# A nanobody against UPF0235 protein OMAG_001070, swap by swap

The starting design was a 125-residue nanobody, modelled with all three CDR loops against UPF0235 protein OMAG_001070 from Candidatus Omnitrophota. Every structure and binding outcome here was computed, not measured.

Target sequence: MRIEIKVIPKSSRVLVSEENGILKVYVRDAPDKGKANKSVIELIAEKYNVSKNKVKIIRGETSRNKILEIEL

Starting design: QVQLQESGGGLVQAGGSLRLSCAASGRTRSIQIMGWFRQAPGKEREFVAAISWFFGSTKYVDSVKGRFTISRDNSKNTVYLEMNSLKPEDTAVYYCGAEEFHTPDWDRPEKYDYWGQGTQVTVSS

Numbering runs sequentially along each chain, not by an antibody scheme. In CDR3, H102 paired backbone to backbone with the target's strand at R2 and E4, flanked by the binder's F101, P104 and W106. The binder's S52, S57 and H102 hydrogen-bonded to target E18. CDR2's F54 and F55 lay against the target's helix at Y48 and K47, while CDR1 reached target M1 and L72.

Each design was built on the baseline, the best design so far, and compared with it.

## S57→L and W106→M

The binder's S57 hydrogen-bonded to target E18, and W106 rested on the target's E18 and G21. Carrying S57→L and W106→M, the modelled complex appeared far less stable than the baseline. No reliable pose emerged. Leucine lacks serine's hydroxyl and methionine lacks tryptophan's broad face, so either could have been responsible.

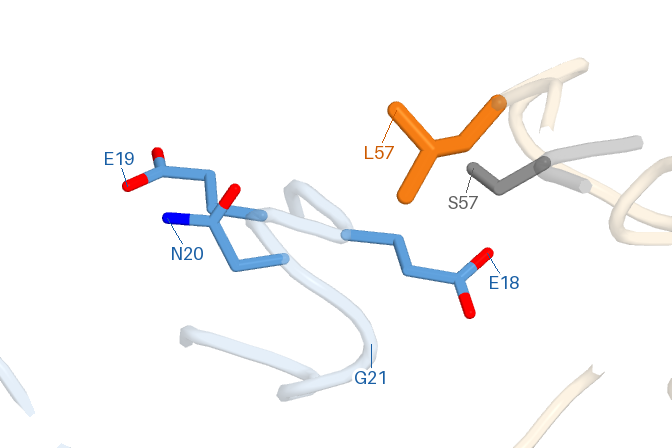
S57→L near target E18, with the old side chain gray, the new one orange and target residues blue. Dashes in these pictures mark polar contacts in a single prediction; only those that persist from model to model count as bonds in the text.

## F55→Y and T103→N

The binder's F55 lay against target V16, E18, L23 and K47, while T103 grazed target E4 and G21. With F55→Y and T103→N, predicted affinity was higher than the baseline's. Y55 kept the ring's contacts and added a hydrogen bond to target Y48, and F101 gained packing on target E4. N103 remained peripheral, so the new hydroxyl seemed the likelier contributor, though neither swap was tested alone. This became the baseline.

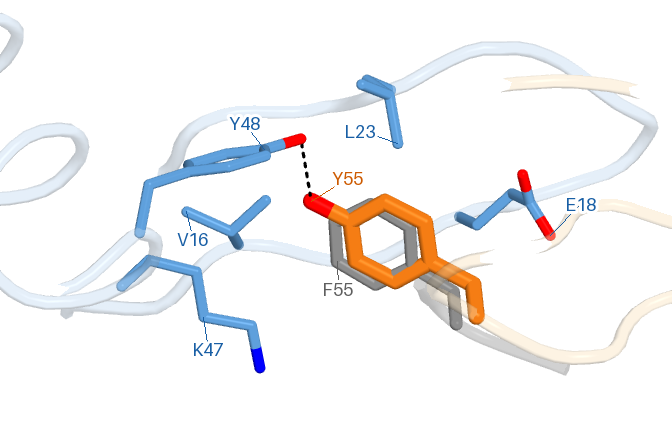
F55→Y among target V16, E18, L23, K47 and Y48.

## F54→I, F101→V and P104→K

The binder's F54 touched target K47 and Y48, F101 covered target R2, I3, E4 and I67, and P104 met target I22. Where F54→I, F101→V and P104→K were made, predicted affinity fell steeply. The binder could not be placed convincingly, perhaps because two smaller side chains left the rings' surfaces uncovered.

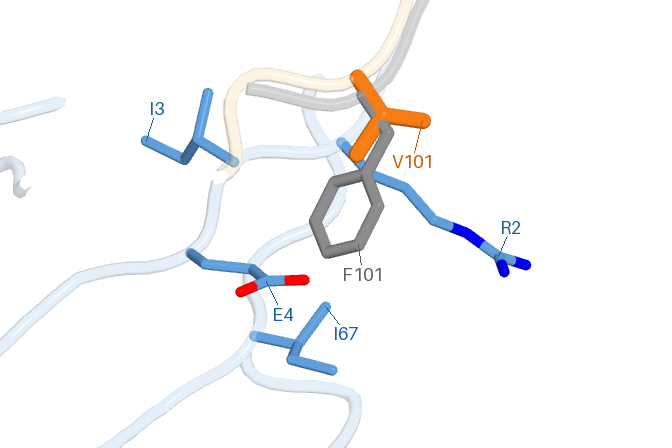
F101→V beside target R2, I3, E4 and I67.

## S30→R, Y55→F and F101→P

The binder's S30 brushed target M1 and L72, Y55 bonded to target Y48, and F101 lay across the target's first strand. The sequence containing S30→R, Y55→F and F101→P was predicted to bind far more loosely. Its pose was uncertain. F55 had worked in the starting design, so proline was a stronger suspect: it removes the ring and constrains the backbone beside the strand pairing.

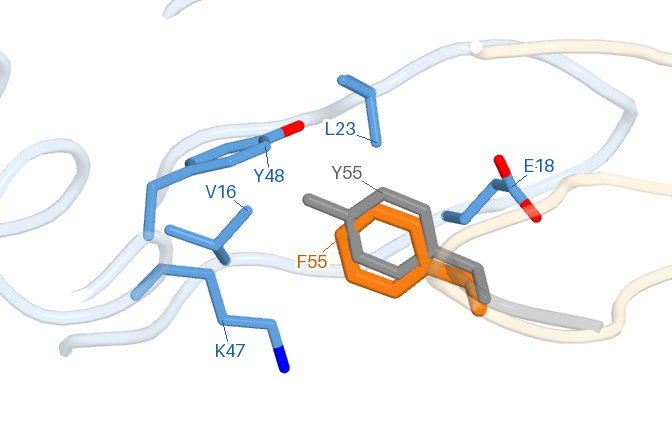
Y55→F among target V16, E18, L23, K47 and Y48.

## S30→I and S57→E

The binder's S30 sat at the edge of target M1 and L72, and S57 bonded to target E18. The S30→I, S57→E mutant was classed, by prediction, as strongly affinity-reducing. No dependable arrangement was found. A carboxylate next to the target's glutamate would plausibly repel it.

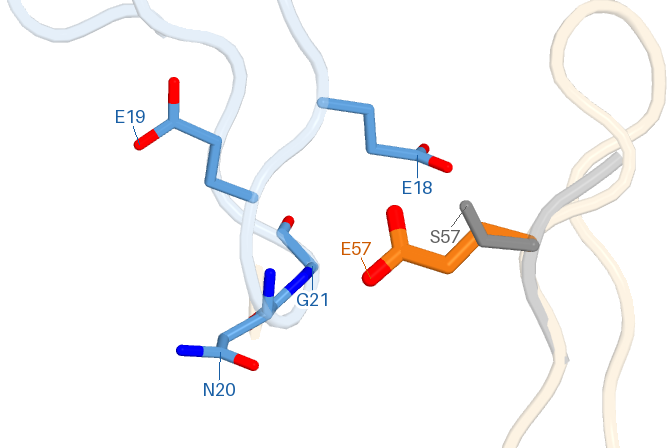
S57→E near target E18, overlaid on the baseline's pose.

## Q32→V and H102→K

The binder's Q32 touched target M1. Besides pairing with the strand, H102 packed on target I3, E18 and L23 and bonded to E18. Carrying Q32→V and H102→K, the computed complex appeared much less stable, with no clear pose. Lysine could complement E18's charge, but probably could not reproduce histidine's flat packing.

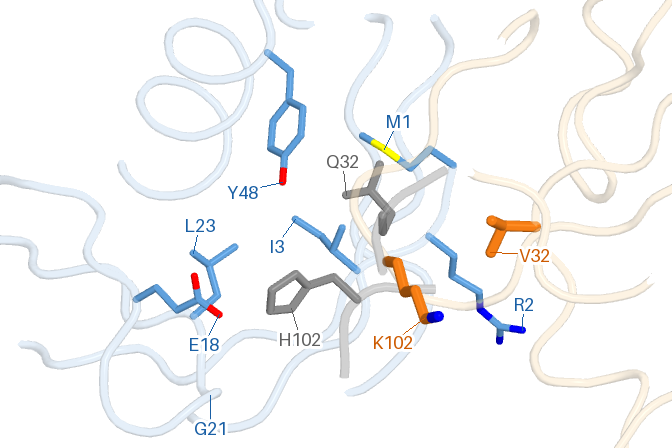
H102→K and Q32→V near target M1, I3, E18 and L23.

## F54→T, N103→Q and W106→Y

The binder's F54 leaned on target K47 and Y48, N103 skimmed target E4 and G21, and W106 covered target E18 and G21. Seemingly, the F54→T, N103→Q, W106→Y variant's predicted affinity was far lower. The model settled on no position for it. Shrinking two large side chains together may have removed too much packing.

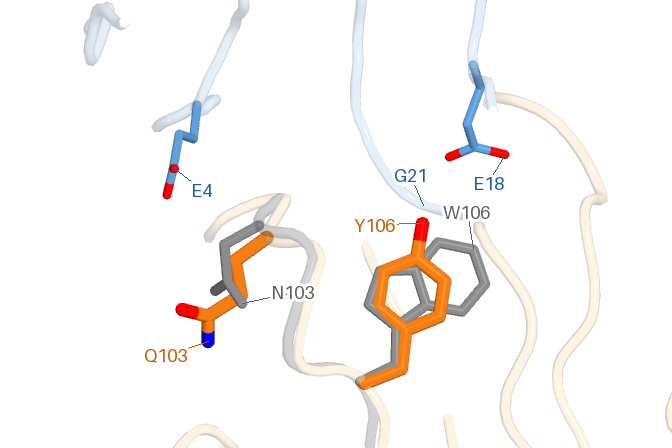
N103→Q and W106→Y near target E4, E18 and G21, overlaid on the baseline's pose.

## F54→L and F101→W

The binder's F54 packed against target K47 and Y48, and F101 against target R2, I3, E4 and I67. Where F54→L and F101→W were made, predicted affinity dropped. L54 kept both contacts, while W101 bonded to target E4 but lost I3. The binder's R29 gained a bond to target Y48's backbone, and N103 packed on E4. The bulkier indole may have fitted the strand less well, despite these additions.

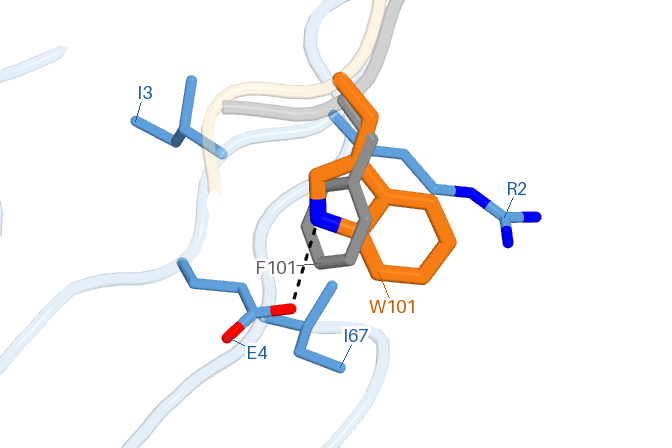
F101→W beside target R2, I3, E4 and I67.

## F54→A and S57→D

The binder's F54 met the target's helix at K47 and Y48, and S57 bonded to target E18. The sequence containing F54→A and S57→D was expected to bind much more loosely. It had no trustworthy pose. Alanine likely left a gap, while aspartate brought like charges together.

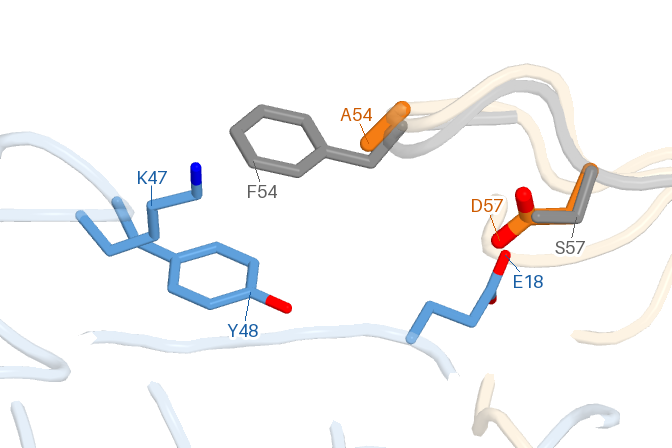
S57→D and F54→A near target E18, K47 and Y48, overlaid on the baseline's pose.

## S30→T, F54→M and N103→S

The binder's S30 and N103 made only glancing contacts, while F54 rested on target K47 and Y48. The S30→T, F54→M, N103→S mutant was predicted to be roughly affinity-neutral. Contacts were preserved at all three positions, suggesting that a sizeable nonpolar chain could stand in for the ring at 54. The baseline was retained.

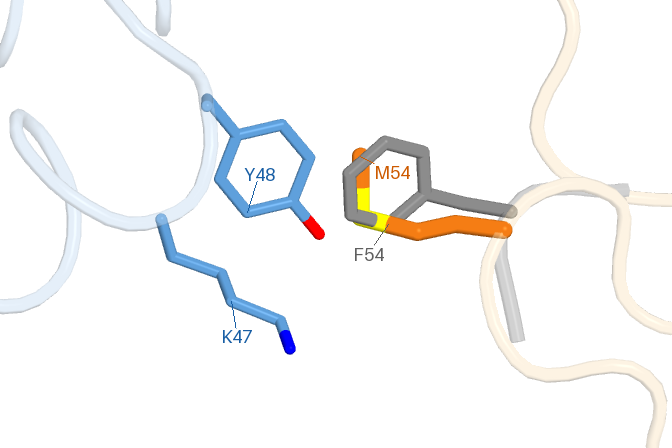
F54→M against target K47 and Y48.

## S57→K and F101→W

The binder's S57 bonded to target E18, and F101 covered the strand around target I3. Carrying S57→K and F101→W, the modelled complex appeared far less stable. Unlike the earlier W101 design, it had no credible pose, hinting that lysine was too long at 57 despite its complementary charge.

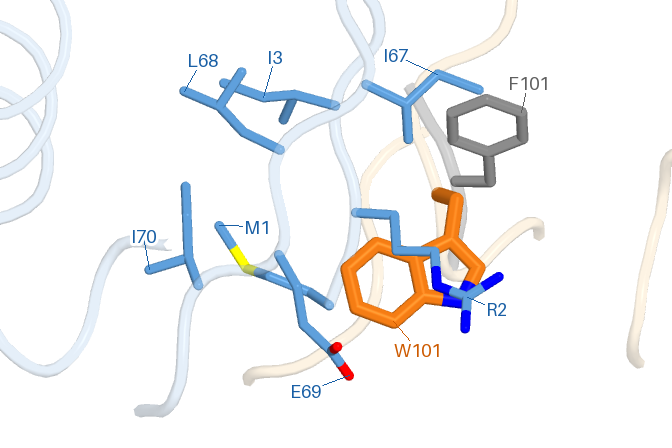
F101→W near target R2, I3 and I67, overlaid on the baseline's pose.

## F101→L and N103→Y

The binder's F101 spanned target R2, I3, E4 and I67, while N103 hardly reached target E4 and G21. Predicted affinity for the F101→L, N103→Y variant was much lower. Its placement was unresolved. Leucine may have covered too little, or tyrosine may have crowded the loop.

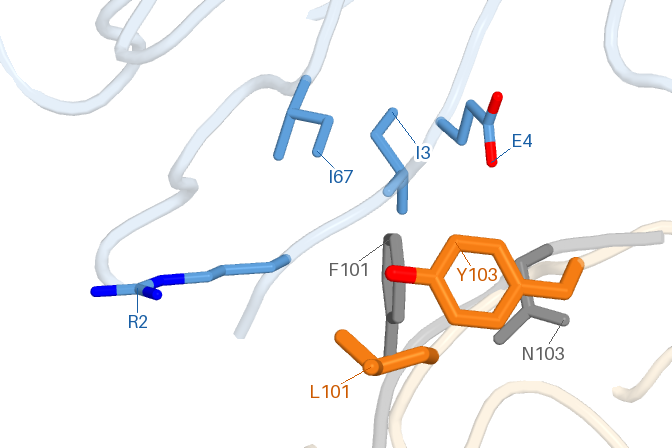
F101→L and N103→Y near target R2, I3, E4 and I67.

## S52→T and F101→M

The binder's S52 bonded to target E18, and F101 lay on the target's first strand and I67. Where S52→T and F101→M were made, computed affinity fell sharply, and no firm pose remained. Both swaps were chemically mild, so these sites may have demanded a precise shape.

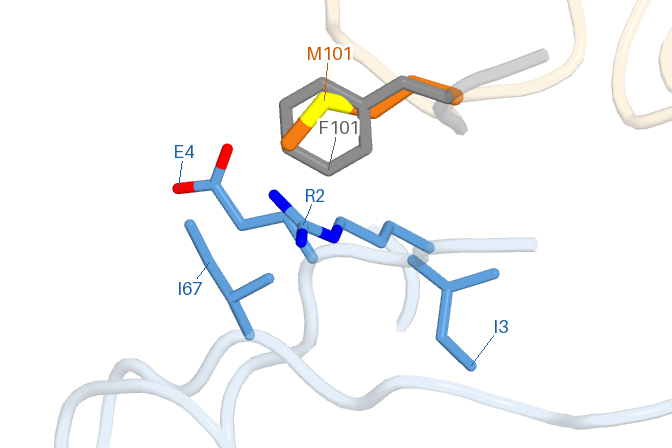
F101→M beside target R2, I3, E4 and I67.

## R29→E, S52→A and F101→Y

The binder's R29 brushed target M1 and L72, S52 bonded to target E18, and F101 packed around target I3. The sequence containing R29→E, S52→A and F101→Y was predicted to bind far more loosely. Without a dependable pose, the charge reversal, lost hydroxyl and more polar ring could not be told apart as causes.

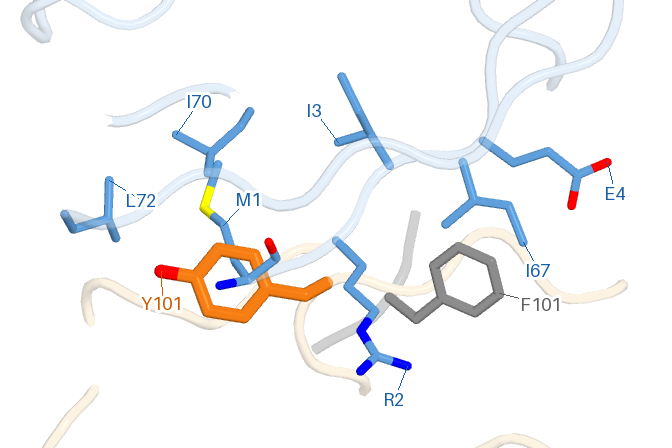
F101→Y near target R2, I3, E4 and I67, overlaid on the baseline's pose.

## S57→P and N103→I

The binder's S57 bonded to target E18, and N103 grazed target E4 and G21. The S57→P, N103→I mutant was predicted to be strongly affinity-reducing. Its position was poorly defined. Proline offers neither a hydroxyl nor a backbone NH, probably leaving E18 short of a partner.

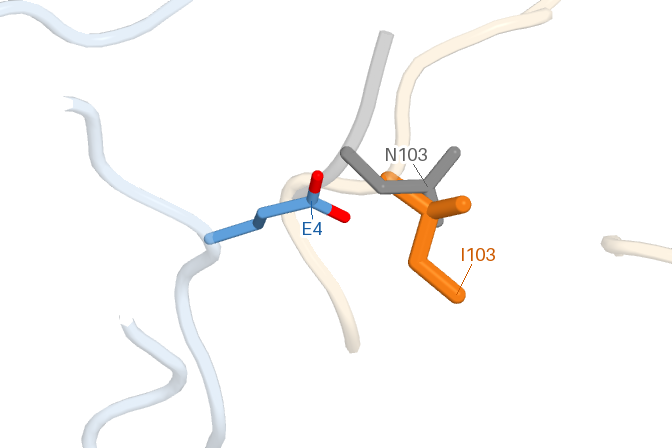
N103→I near target E4, overlaid on the baseline's pose.

## S30→V, S52→A and S57→I

The binder's S30 skimmed target M1 and L72, while S52 and S57 both bonded to target E18. Carrying S30→V, S52→A and S57→I, the computed complex appeared much less stable. No convincing pose survived, plausibly because the glutamate had lost both hydroxyl partners.

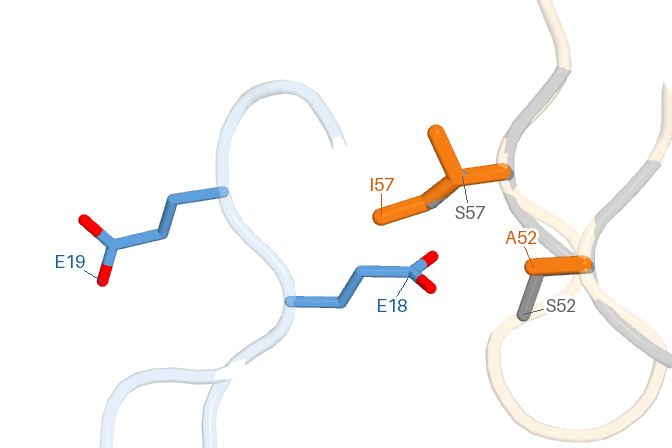
S57→I and S52→A near target E18 and E19, overlaid on the baseline's pose.

## S57→I and N103→T

The binder's S57 bonded to target E18, and N103 lay just within reach of target E4 and G21. Seemingly, the S57→I, N103→T variant's predicted affinity was far lower. It could not be positioned reliably. Since the starting design had accommodated T103, losing serine at 57 was the likelier cause.

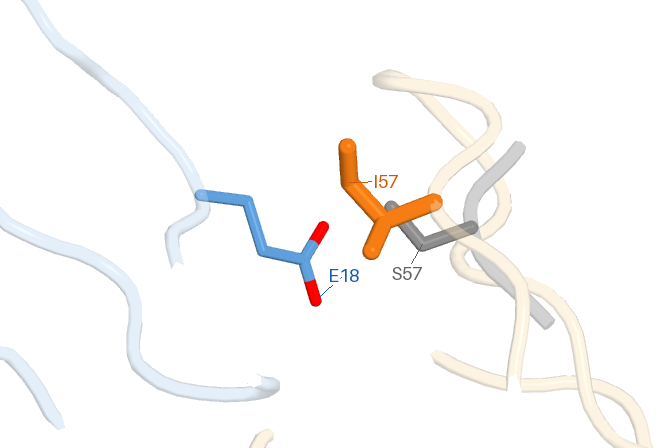
S57→I beside target E18.

## F54→L and P104→Q

The binder's F54 touched target K47 and Y48, and P104 touched target I22. Where F54→L and P104→Q were made, predicted affinity climbed. L54 kept only Y48, and Q104 still met I22. The binder's S57 added a backbone bond to target E18, and R29 bonded to target Y48's backbone. That R29 bond had also accompanied the earlier F54→L, suggesting leucine made room for it, though removing proline may also have helped. This became the baseline.

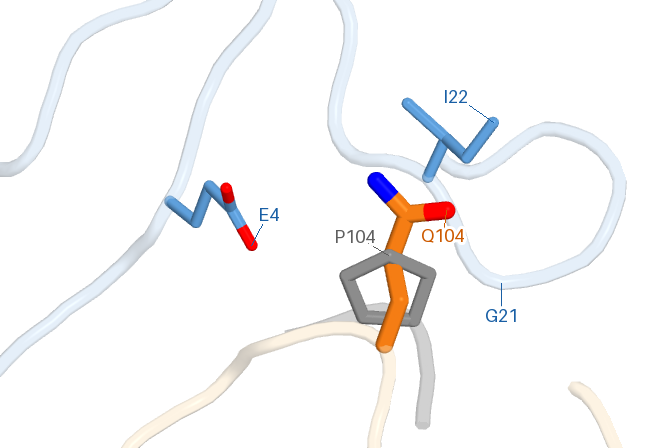
P104→Q near target E4, G21 and I22.

## L54→Y, E100→Q and D105→L

The binder's L54 rested on target Y48, E100 paired backbones with target R2, and D105 had no lasting contact. The sequence containing L54→Y, E100→Q and D105→L was predicted to bind more tightly. Y54 reached target M1 as well as Y48, Q100 kept the pairing, and L105 stayed clear. The binder's Q32 gained a bond to target Y48, and Q104 one to target G21's backbone. Wider packing or shedding two negative charges near a glutamate-bearing surface could explain the gain. All three swaps were kept.

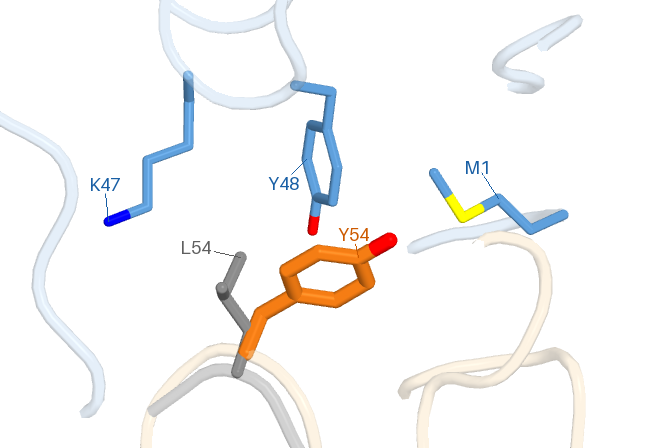
L54→Y near target M1, K47 and Y48.

## What this target wants from a binder

That last design was the best overall, carrying F54→Y, F55→Y, E100→Q, T103→N, P104→Q and D105→L relative to the start. Its predicted binding was far better than the start's, although confidence in its modelled interface was only moderate.

Final design: QVQLQESGGGLVQAGGSLRLSCAASGRTRSIQIMGWFRQAPGKEREFVAAISWYYGSTKYVDSVKGRFTISRDNSKNTVYLEMNSLKPEDTAVYYCGAEQFHNQLWDRPEKYDYWGQGTQVTVSS

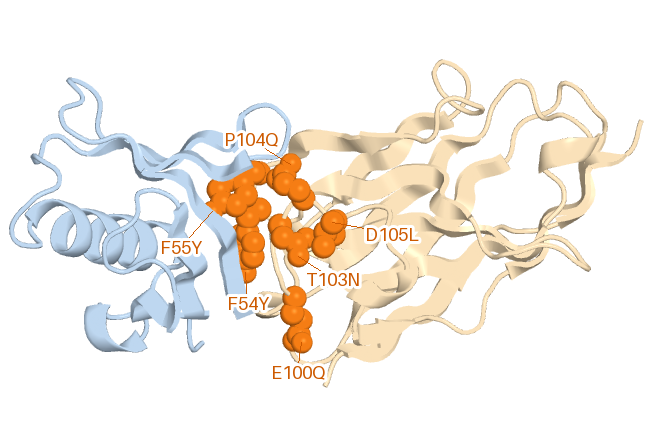
The whole final complex, with the target pale blue, the binder pale orange and side chains that differ from the start as orange spheres.

The predictions favored compact hydrogen-bond donors around target E18: serine at binder positions 52 and 57, and histidine at 102. Along the target's first strand, they favored backbone pairing through binder positions 100 and 102, with phenylalanine at 101 covering target I3 and I67.

Near target Y48, they favored tyrosine at binder position 55 and a sizeable side chain at 54, with tyrosine in the best design, supported by hydrogen bonds from the binder's R29 and Q32. Beside target G21, the best design used Q104 and retained W106. Binder positions 30 and 103 were peripheral and tolerated small polar residues.

The predictions argued against charged, nonpolar or proline replacements at binder position 57, any replacement tried for F101, and small residues at 54. Designs altering the binder's S52, H102 or W106 also fared poorly. Because swaps always came in groups, these preferences remained inferences, best supported where a pattern recurred, as at 57 and 101.